# Designing a minibinder against a phage tail assembly protein

The target was a phage tail assembly protein from Enterobacteriaceae, or possibly one domain of it.

Target sequence: MEKTNENTITLNTPIKRGEQVITEITLLKPTAGTLRGVGLAAVANSDVDALIKVLPRMTIPALTPQECAAMELPDIVELAGKVIGFLSPNSAA

Starting binder sequence: DNLKERVLRMARKLYALYEKYLRMGERDNDEKFIRNVKGLMRKLRKLMREVEEMDEEEDRGELMKAKMYVRLMINLVKRLVAEHAAMVAAAAQ

Here is the predicted structure of the unmutated complex.
Amino acid sequence: MEKTNENTITLNTPIKRGEQVITEITLLKPTAGTLRGVGLAAVANSDVDALIKVLPRMTIPALTPQECAAMELPDIVELAGKVIGFLSPNSAA
Amino acid sequence: DNLKERVLRMARKLYALYEKYLRMGERDNDEKFIRNVKGLMRKLRKLMREVEEMDEEEDRGELMKAKMYVRLMINLVKRLVAEHAAMVAAAAQ
Repeated sequence: MEKTNENTITLNTPIKRGEQVITEITLLKPTAGTLRGVGLAAVANSDVDALIKVLPRMTIPALTPQECAAMELPDIVELAGKVIGFLSPNSAA
Repeated sequence: DNLKERVLRMARKLYALYEKYLRMGERDNDEKFIRNVKGLMRKLRKLMREVEEMDEEEDRGELMKAKMYVRLMINLVKRLVAEHAAMVAAAAQ
């Protein structure tokens, strides 16, 4: 089993689900389905509402919209940063 | 000016704005607002240090990602300020 930490974020403020405590979130590379109903331009412009809509569709464990909306902002920055990384255009060398 | 200089200028301006909002949150005793602004400030300082070490030509892709991160943090603080204003308005009733 070979799993890197590049797409895994350790939450500064763990998310509680009753007896379960989520401390790590792994992001999946987005597909067209991940972005459905969310403007690609809005995500590319770091629109917060757009980012909150895509995160439940590309996180393991899959976050709920309520959990995303309640998340502390430093953790949102880390997760959204990974989303931005997936969607950034390649730079020319 | 080049992309690196523009990103650093945006980041410095945002950091000053965060300092202003931190004082606002302390004056209004908004603990959640204060916590989140402090967290964003830490992320912004880390980003600024990283950008200062980047090369305009070799790290163009990373500079573009950094610009998107600063835009994200601008959009997050706008949201946080709106939530703070709503909290203040509700407390006054």

Every structure and outcome described here was predicted by computer, and none has been tested in the laboratory.

## Round 1: K43E

K43E ranked far worse than the starting design, which remained the template (the best design so far). In the binder's second helix, K43 had rested against target P74 and E78 and formed a salt bridge with E78. The mutant could not be placed on the target with confidence, plausibly because glutamate turned that attraction into repulsion.

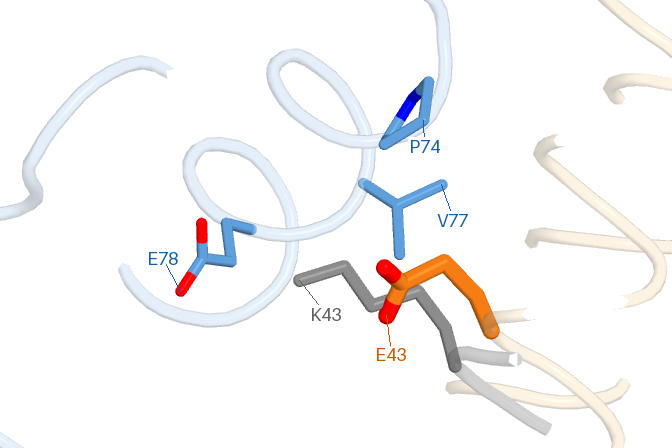
K43E near target P74, V77 and E78, with the old side chain in gray, the new one in orange and target residues in blue. Only one of the repeated predictions is pictured each time, with dashes for its possible hydrogen bonds; a bond that most other predictions lack is treated as absent in the text.

## Round 2: M68E

Computed binding went down with M68E, and the mutation was dropped. M68, in the binder's third helix, had lain against target A44 and I84 and made a backbone hydrogen bond to target S46. Glutamate only grazed these residues. A charged group was probably a poor substitute for methionine on this largely nonpolar patch.

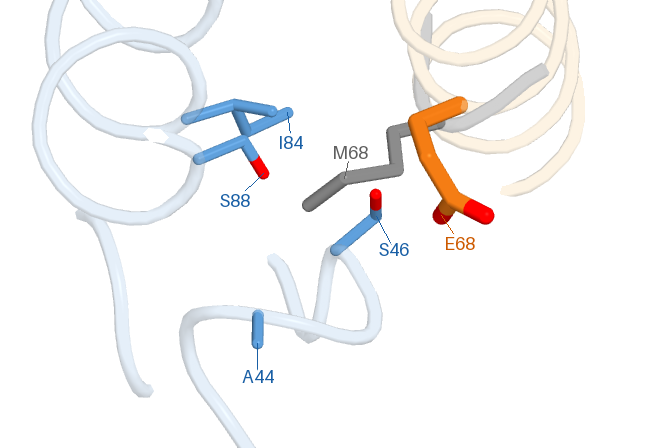
M68E beside target A44, S46 and I84.

## Round 3: R60L

R60L was predicted to be neutral and was not kept. Neither arginine nor leucine at this third-helix position made lasting contact with the target, so removing the charge had little to disturb at the interface.

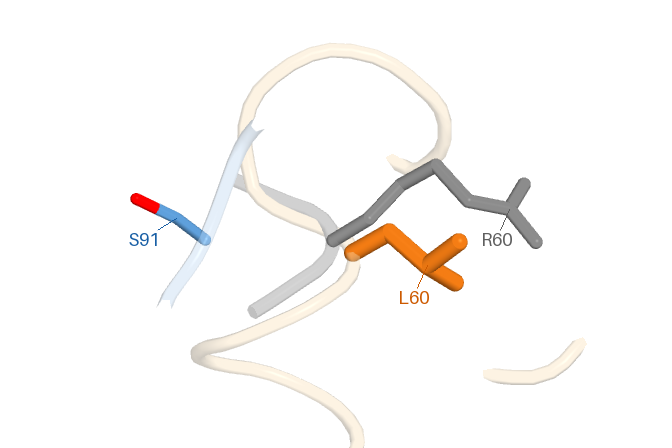
R60L, shown with target S91.

## Round 4: R79N

R79N came out behind in the prediction, leaving the template unchanged. In the third helix, binder R79 had leaned on target V48 and formed a salt bridge with target D49. The shorter, uncharged asparagine merely brushed V48 and lost the bridge. Other contacts went too, including the hydrogen bond from binder N36 to target E72. Arginine's reach and charge both seemed useful here.

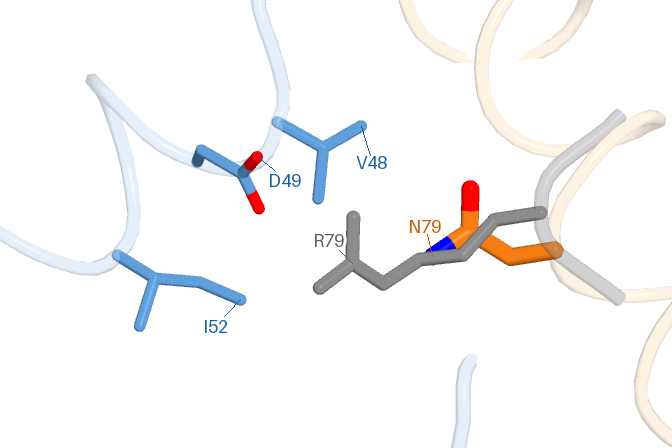
R79N near target V48, D49 and I52.

## Round 5: R71A

The R71A mutant ranked worse and was set aside. Binder R71, also in the third helix, had lain along target N45 and S46, whereas alanine scarcely reached S46. Packing of binder K43 on target E78 and binder L76 on target L73 also disappeared. Although R71 had no salt bridge, its long side chain may have helped seat the helix.

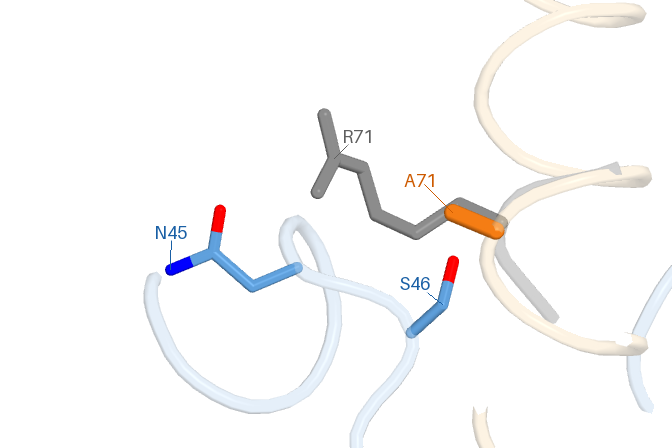
R71A beside target N45 and S46.

## Round 6: L72Q

L72Q was predicted to be strongly deleterious and was discarded. From the third helix, binder L72 had nestled against target S46, V77 and A80. With glutamine, no reliable bound arrangement emerged. An amide needs hydrogen-bonding partners when it is shielded from water, and this mostly nonpolar site probably offered too few.

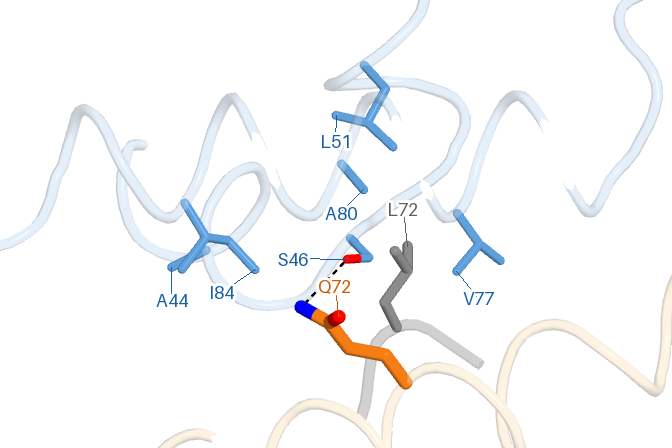
L72Q among target S46, V77, A80 and I84.

## Round 7: L72I

With L72I, computed binding went up, and the mutant became the template. Isoleucine kept leucine's contacts with target S46, V77 and A80 and also reached target I84. It is similarly hydrophobic but branches closer to the backbone, a shape that apparently suited the site better.

Elsewhere, binder R79 gained a hydrogen bond to the backbone of target A69, while binder N36 lost its bond to target E72 and binder R71 came away from target S46.

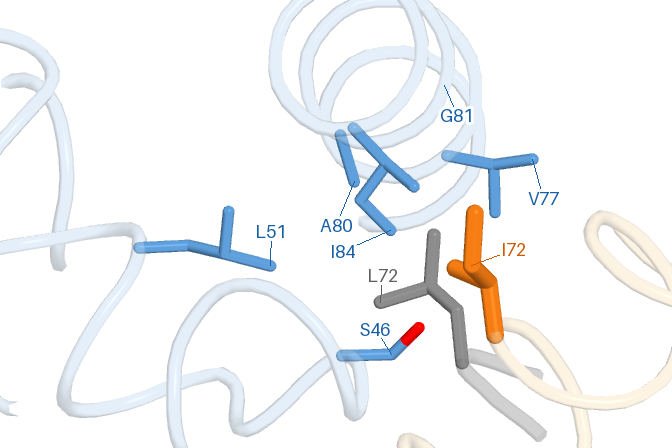
L72I among target S46, V77, A80 and I84.

## Round 8: K65I

K65I left the ranking about where it was, so lysine stayed. In this template, neither residue at this third-helix position held a steady contact with the target. The added hydrophobic side chain apparently found nothing to bury itself against.

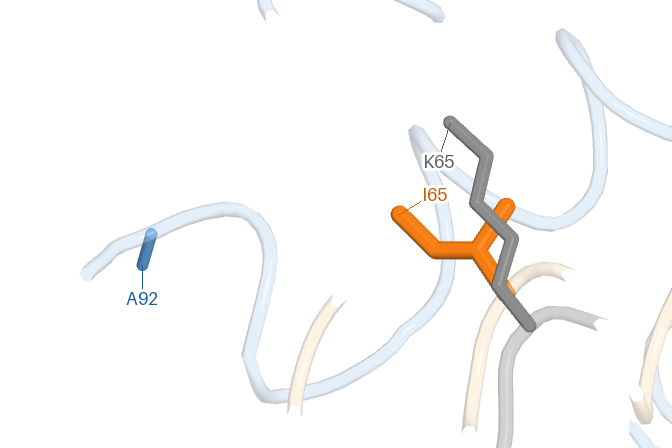
K65I, shown with target A92.

## Round 9: R35S

Computed binding fell sharply with R35S, which was not carried forward. Binder R35, in the second helix, had formed a salt bridge with target E72. Serine has neither the length nor the charge to replace it, and the mutant's placement on the target became uncertain. The ion pair may have been anchoring this part of the helix.

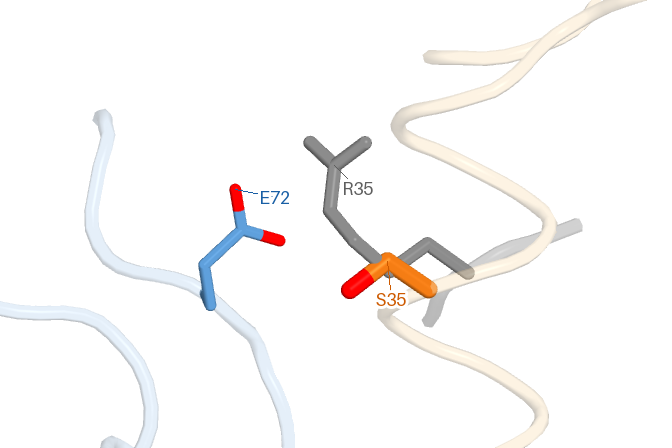
R35S opposite target E72.

## Round 10: K43E

On the template carrying L72I, K43E came out far behind in the prediction and was again dropped. Binder K43 had been touching target P74, V77 and E78, with its salt bridge to E78 intact. As in round 1, the mutant yielded no trustworthy complex, consistent with two glutamates repelling each other where nothing made up for the lost bridge.

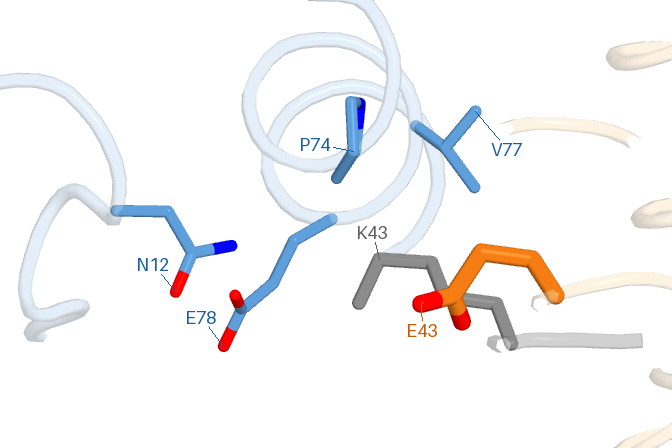
K43E near target P74, V77 and E78.

## Round 11: M64I

M64I was predicted to be deleterious, and methionine was retained. Neither side chain at this third-helix position engaged the target steadily, so direct contacts did not explain the result. Changes elsewhere were mixed: binder N36 regained its bond to target E72 and binder K65 met target I84, but binder I72 left target V77 and binder R79 lost its bond to target A69.

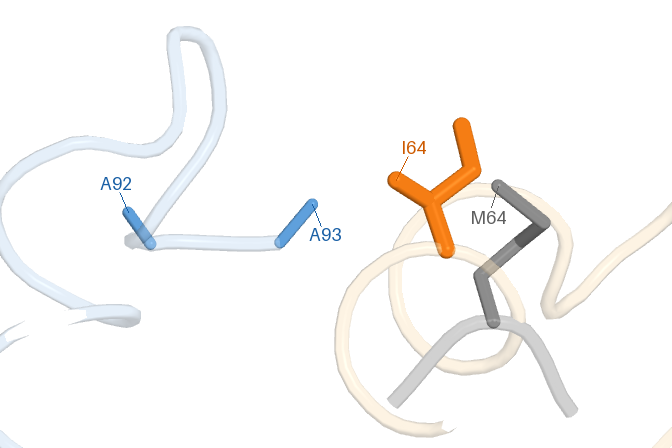
M64I, shown with target A92 and A93.

## Round 12: L40F

L40F ranked far worse, and the template stood. In the second helix, binder L40 had sat against target L73 and P74. With phenylalanine, the prediction settled on no convincing way for the proteins to meet. Both residues are hydrophobic, so the bulk and rigidity of the ring were the likelier problem.

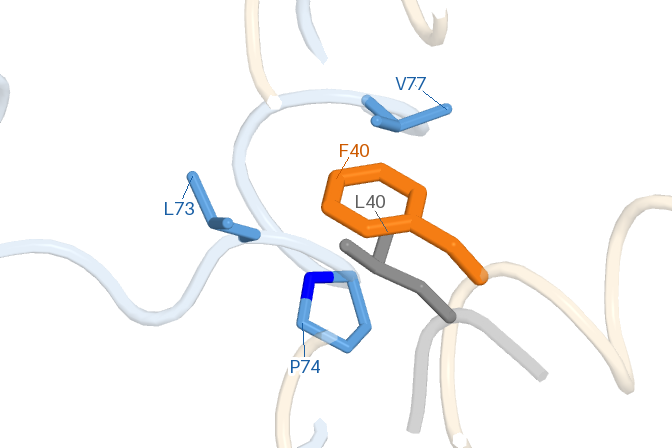
L40F beside target L73, P74 and V77.

## Round 13: Y69L

Y69L came out far ahead in the prediction and became the new template, with L72I retained. In the third helix, binder Y69 had touched target V77 and G81. Leucine kept both and added target A80 and I84. Alanine and glycine leave a shallow hollow on a helix surface, and leucine probably settled into it more closely than a rigid ring could.

Binder K65 now lay against target I84 and hydrogen-bonded to the backbone of target G85, and binder N36 recovered its bond to target E72. These gains accompanied the loss of binder I72's contact with target V77 and binder R79's bond to target A69.

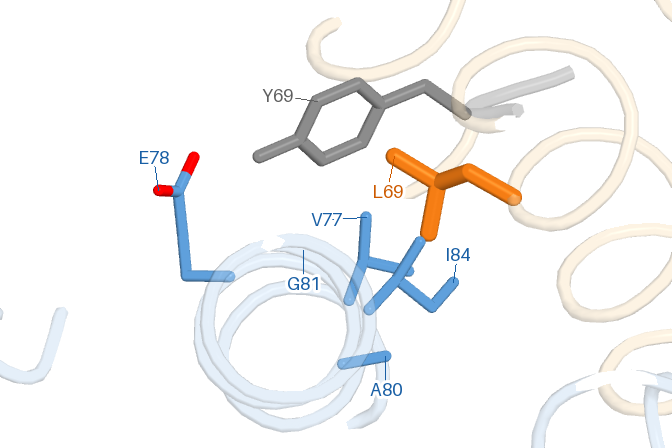
Y69L against target V77, A80, G81 and I84.

## Round 14: L40F

Computed binding dropped steeply when L40F was made on the new template, and leucine was kept. Binder L40 had contacted target L73, while phenylalanine touched both L73 and V77. The added contact did not account for the decline. As in round 12, the ring may have fitted poorly: touching more of the target need not mean fitting it better.

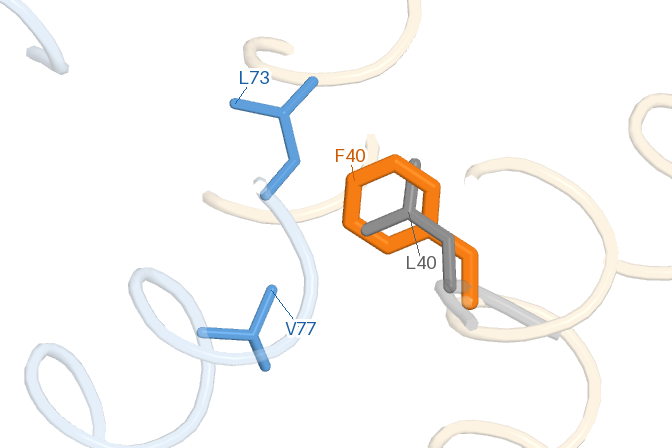
L40F beside target L73 and V77.

## Round 15: K43E

K43E was predicted to be neutral on this template and was not adopted. Like lysine, the glutamate lay against target P74, V77 and E78, but it put a negative charge near E78 in place of the salt bridge. Binder K46 formed its own bridge to E78, while binder K65 lost its packing on target G85.

The substitute bridge, perhaps helped by the better fit of binder L69, may explain why a mutation so costly in rounds 1 and 10 was tolerated here. A mutation's effect can depend on the rest of the design.

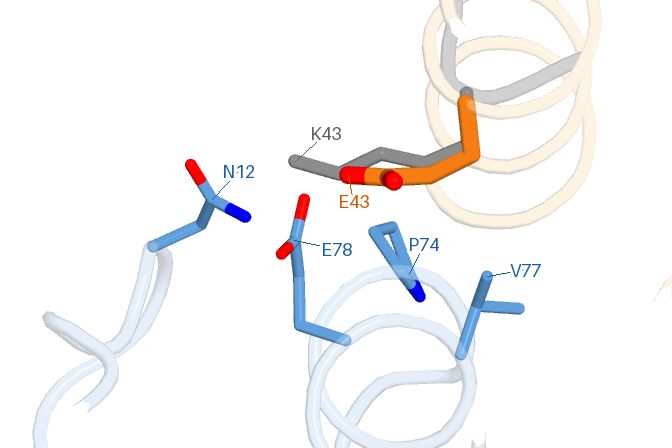
K43E near target P74, V77 and E78.

## Round 16: G61N

G61N made no real difference to computed binding, and glycine stayed. This third-helix position had no persistent contact with the target before or after, so the new amide added nothing evident to the interface.

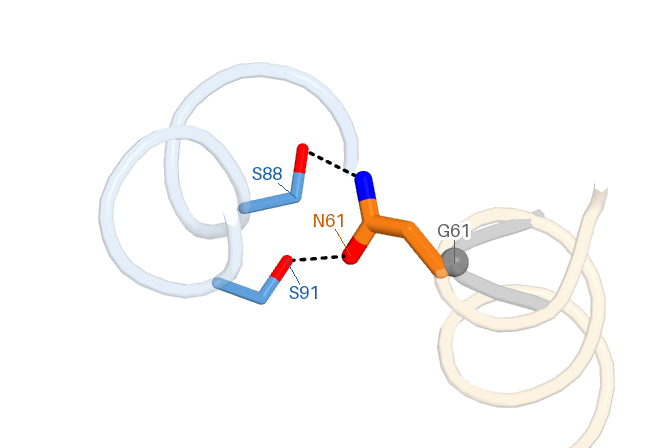
G61N, shown with target S88 and S91.

## Round 17: L69D

The L69D mutant ranked far worse and was discarded. Binder L69 had covered target V77, A80, G81 and I84. Aspartate held on to only V77 and brought its negative charge close to target E78. Binder K65 left target I84 and bridged to E78, and binder N36 lost its hydrogen bonds to target E72 and L73. Lost nonpolar packing and charge repulsion probably both contributed.

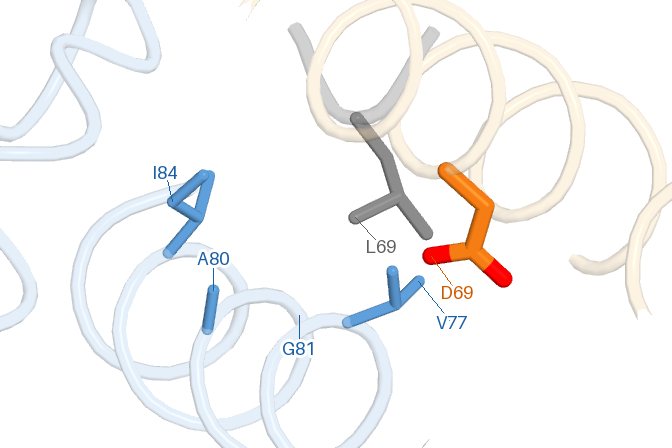
L69D against target V77, A80, G81 and I84.

## Round 18: L69F

L69F was predicted to be strongly deleterious, so leucine remained. Phenylalanine touched target V77 and G81 but missed A80 and I84, just as tyrosine had before round 13. Binder K65 also lost its contact with target I84 and its bond to target G85. Since phenylalanine has no hydroxyl, tyrosine's drawback had probably been the ring itself. Together with L69D, this suggested that the site needed both nonpolar character and a compact shape.

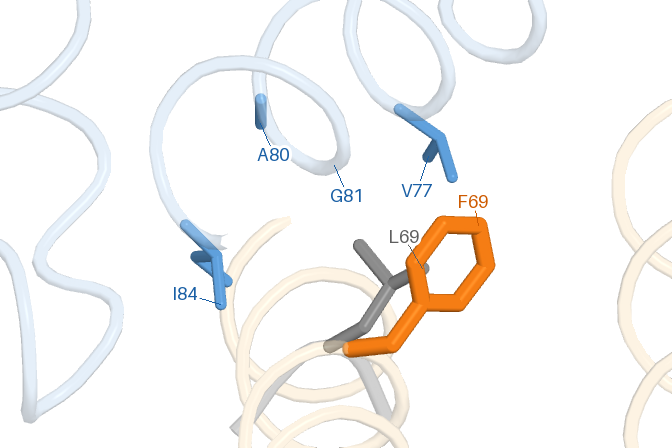
L69F against target V77, A80, G81 and I84.

## Round 19: I72Q

I72Q came out far behind in the prediction and was not kept. Binder I72 had contacted target S46, A80 and I84, but glutamine retained only the polar S46. Binder N36 also slipped off target L73. Glutamine had now fared badly in place of both leucine and isoleucine, supporting the inference that this position needed a hydrophobic side chain.

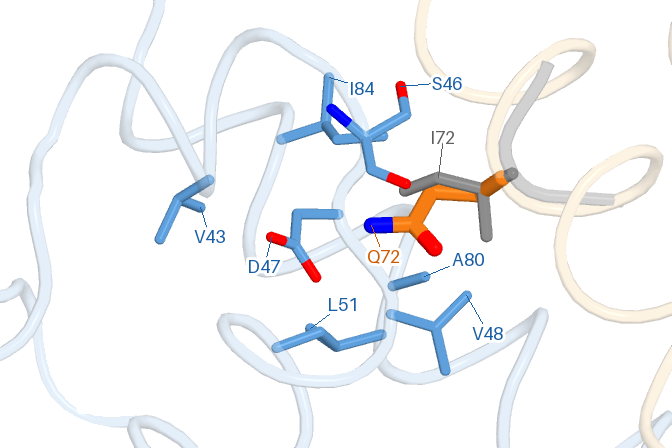
I72Q among target S46, A80 and I84.

## What the target wants from a binder

The best design was the template from round 13, carrying L72I and Y69L. It ranked far better than the starting design, and its interface was predicted with confidence.

Final binder sequence: DNLKERVLRMARKLYALYEKYLRMGERDNDEKFIRNVKGLMRKLRKLMREVEEMDEEEDRGELMKAKMLVRIMINLVKRLVAEHAAMVAAAAQ

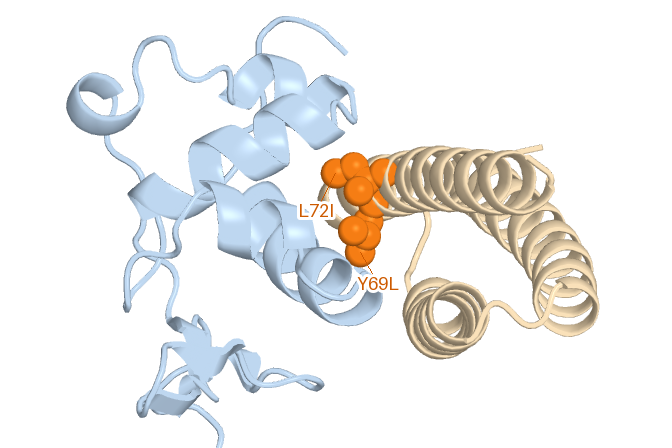
The final complex, with the target in pale blue, the binder in pale orange and the side chains changed by Y69L and L72I as orange spheres.

The predictions favored a nonpolar center with closely fitting aliphatic side chains. On the binder's third helix, leucine did best at position 69, covering target V77, A80, G81 and I84, and isoleucine at position 72, against target S46, A80 and I84. Binder M68 extended this patch to target A44. On the second helix, leucine was preferred at position 40, against target L73. Binder M73, L76 and L80 added nonpolar packing, and binder N36 and N75 supplied hydrogen bonds, but these were never mutated, so their preferences remained untested.

Around that center, the predictions favored long, positively charged side chains facing the target's acidic residues: binder R35 with target E72, binder R79 with target D49, and binder K43 with target E78, although binder K46 appeared able to stand in for K43 in the final design. Binder R71 was also preferred to alanine. Changes at binder positions 60, 61 and 65 were neutral when those residues lay clear of the target, though K65 later joined the interface, and methionine outranked isoleucine at binder position 64 without a direct contact.

The binder changes that the predictions disfavored were aromatic rings at positions 40 and 69, acidic residues at 68 and 69, glutamine at 72, short neutral replacements for the arginines at 35, 71 and 79, and glutamate at 43 unless another positive residue could pair with target E78.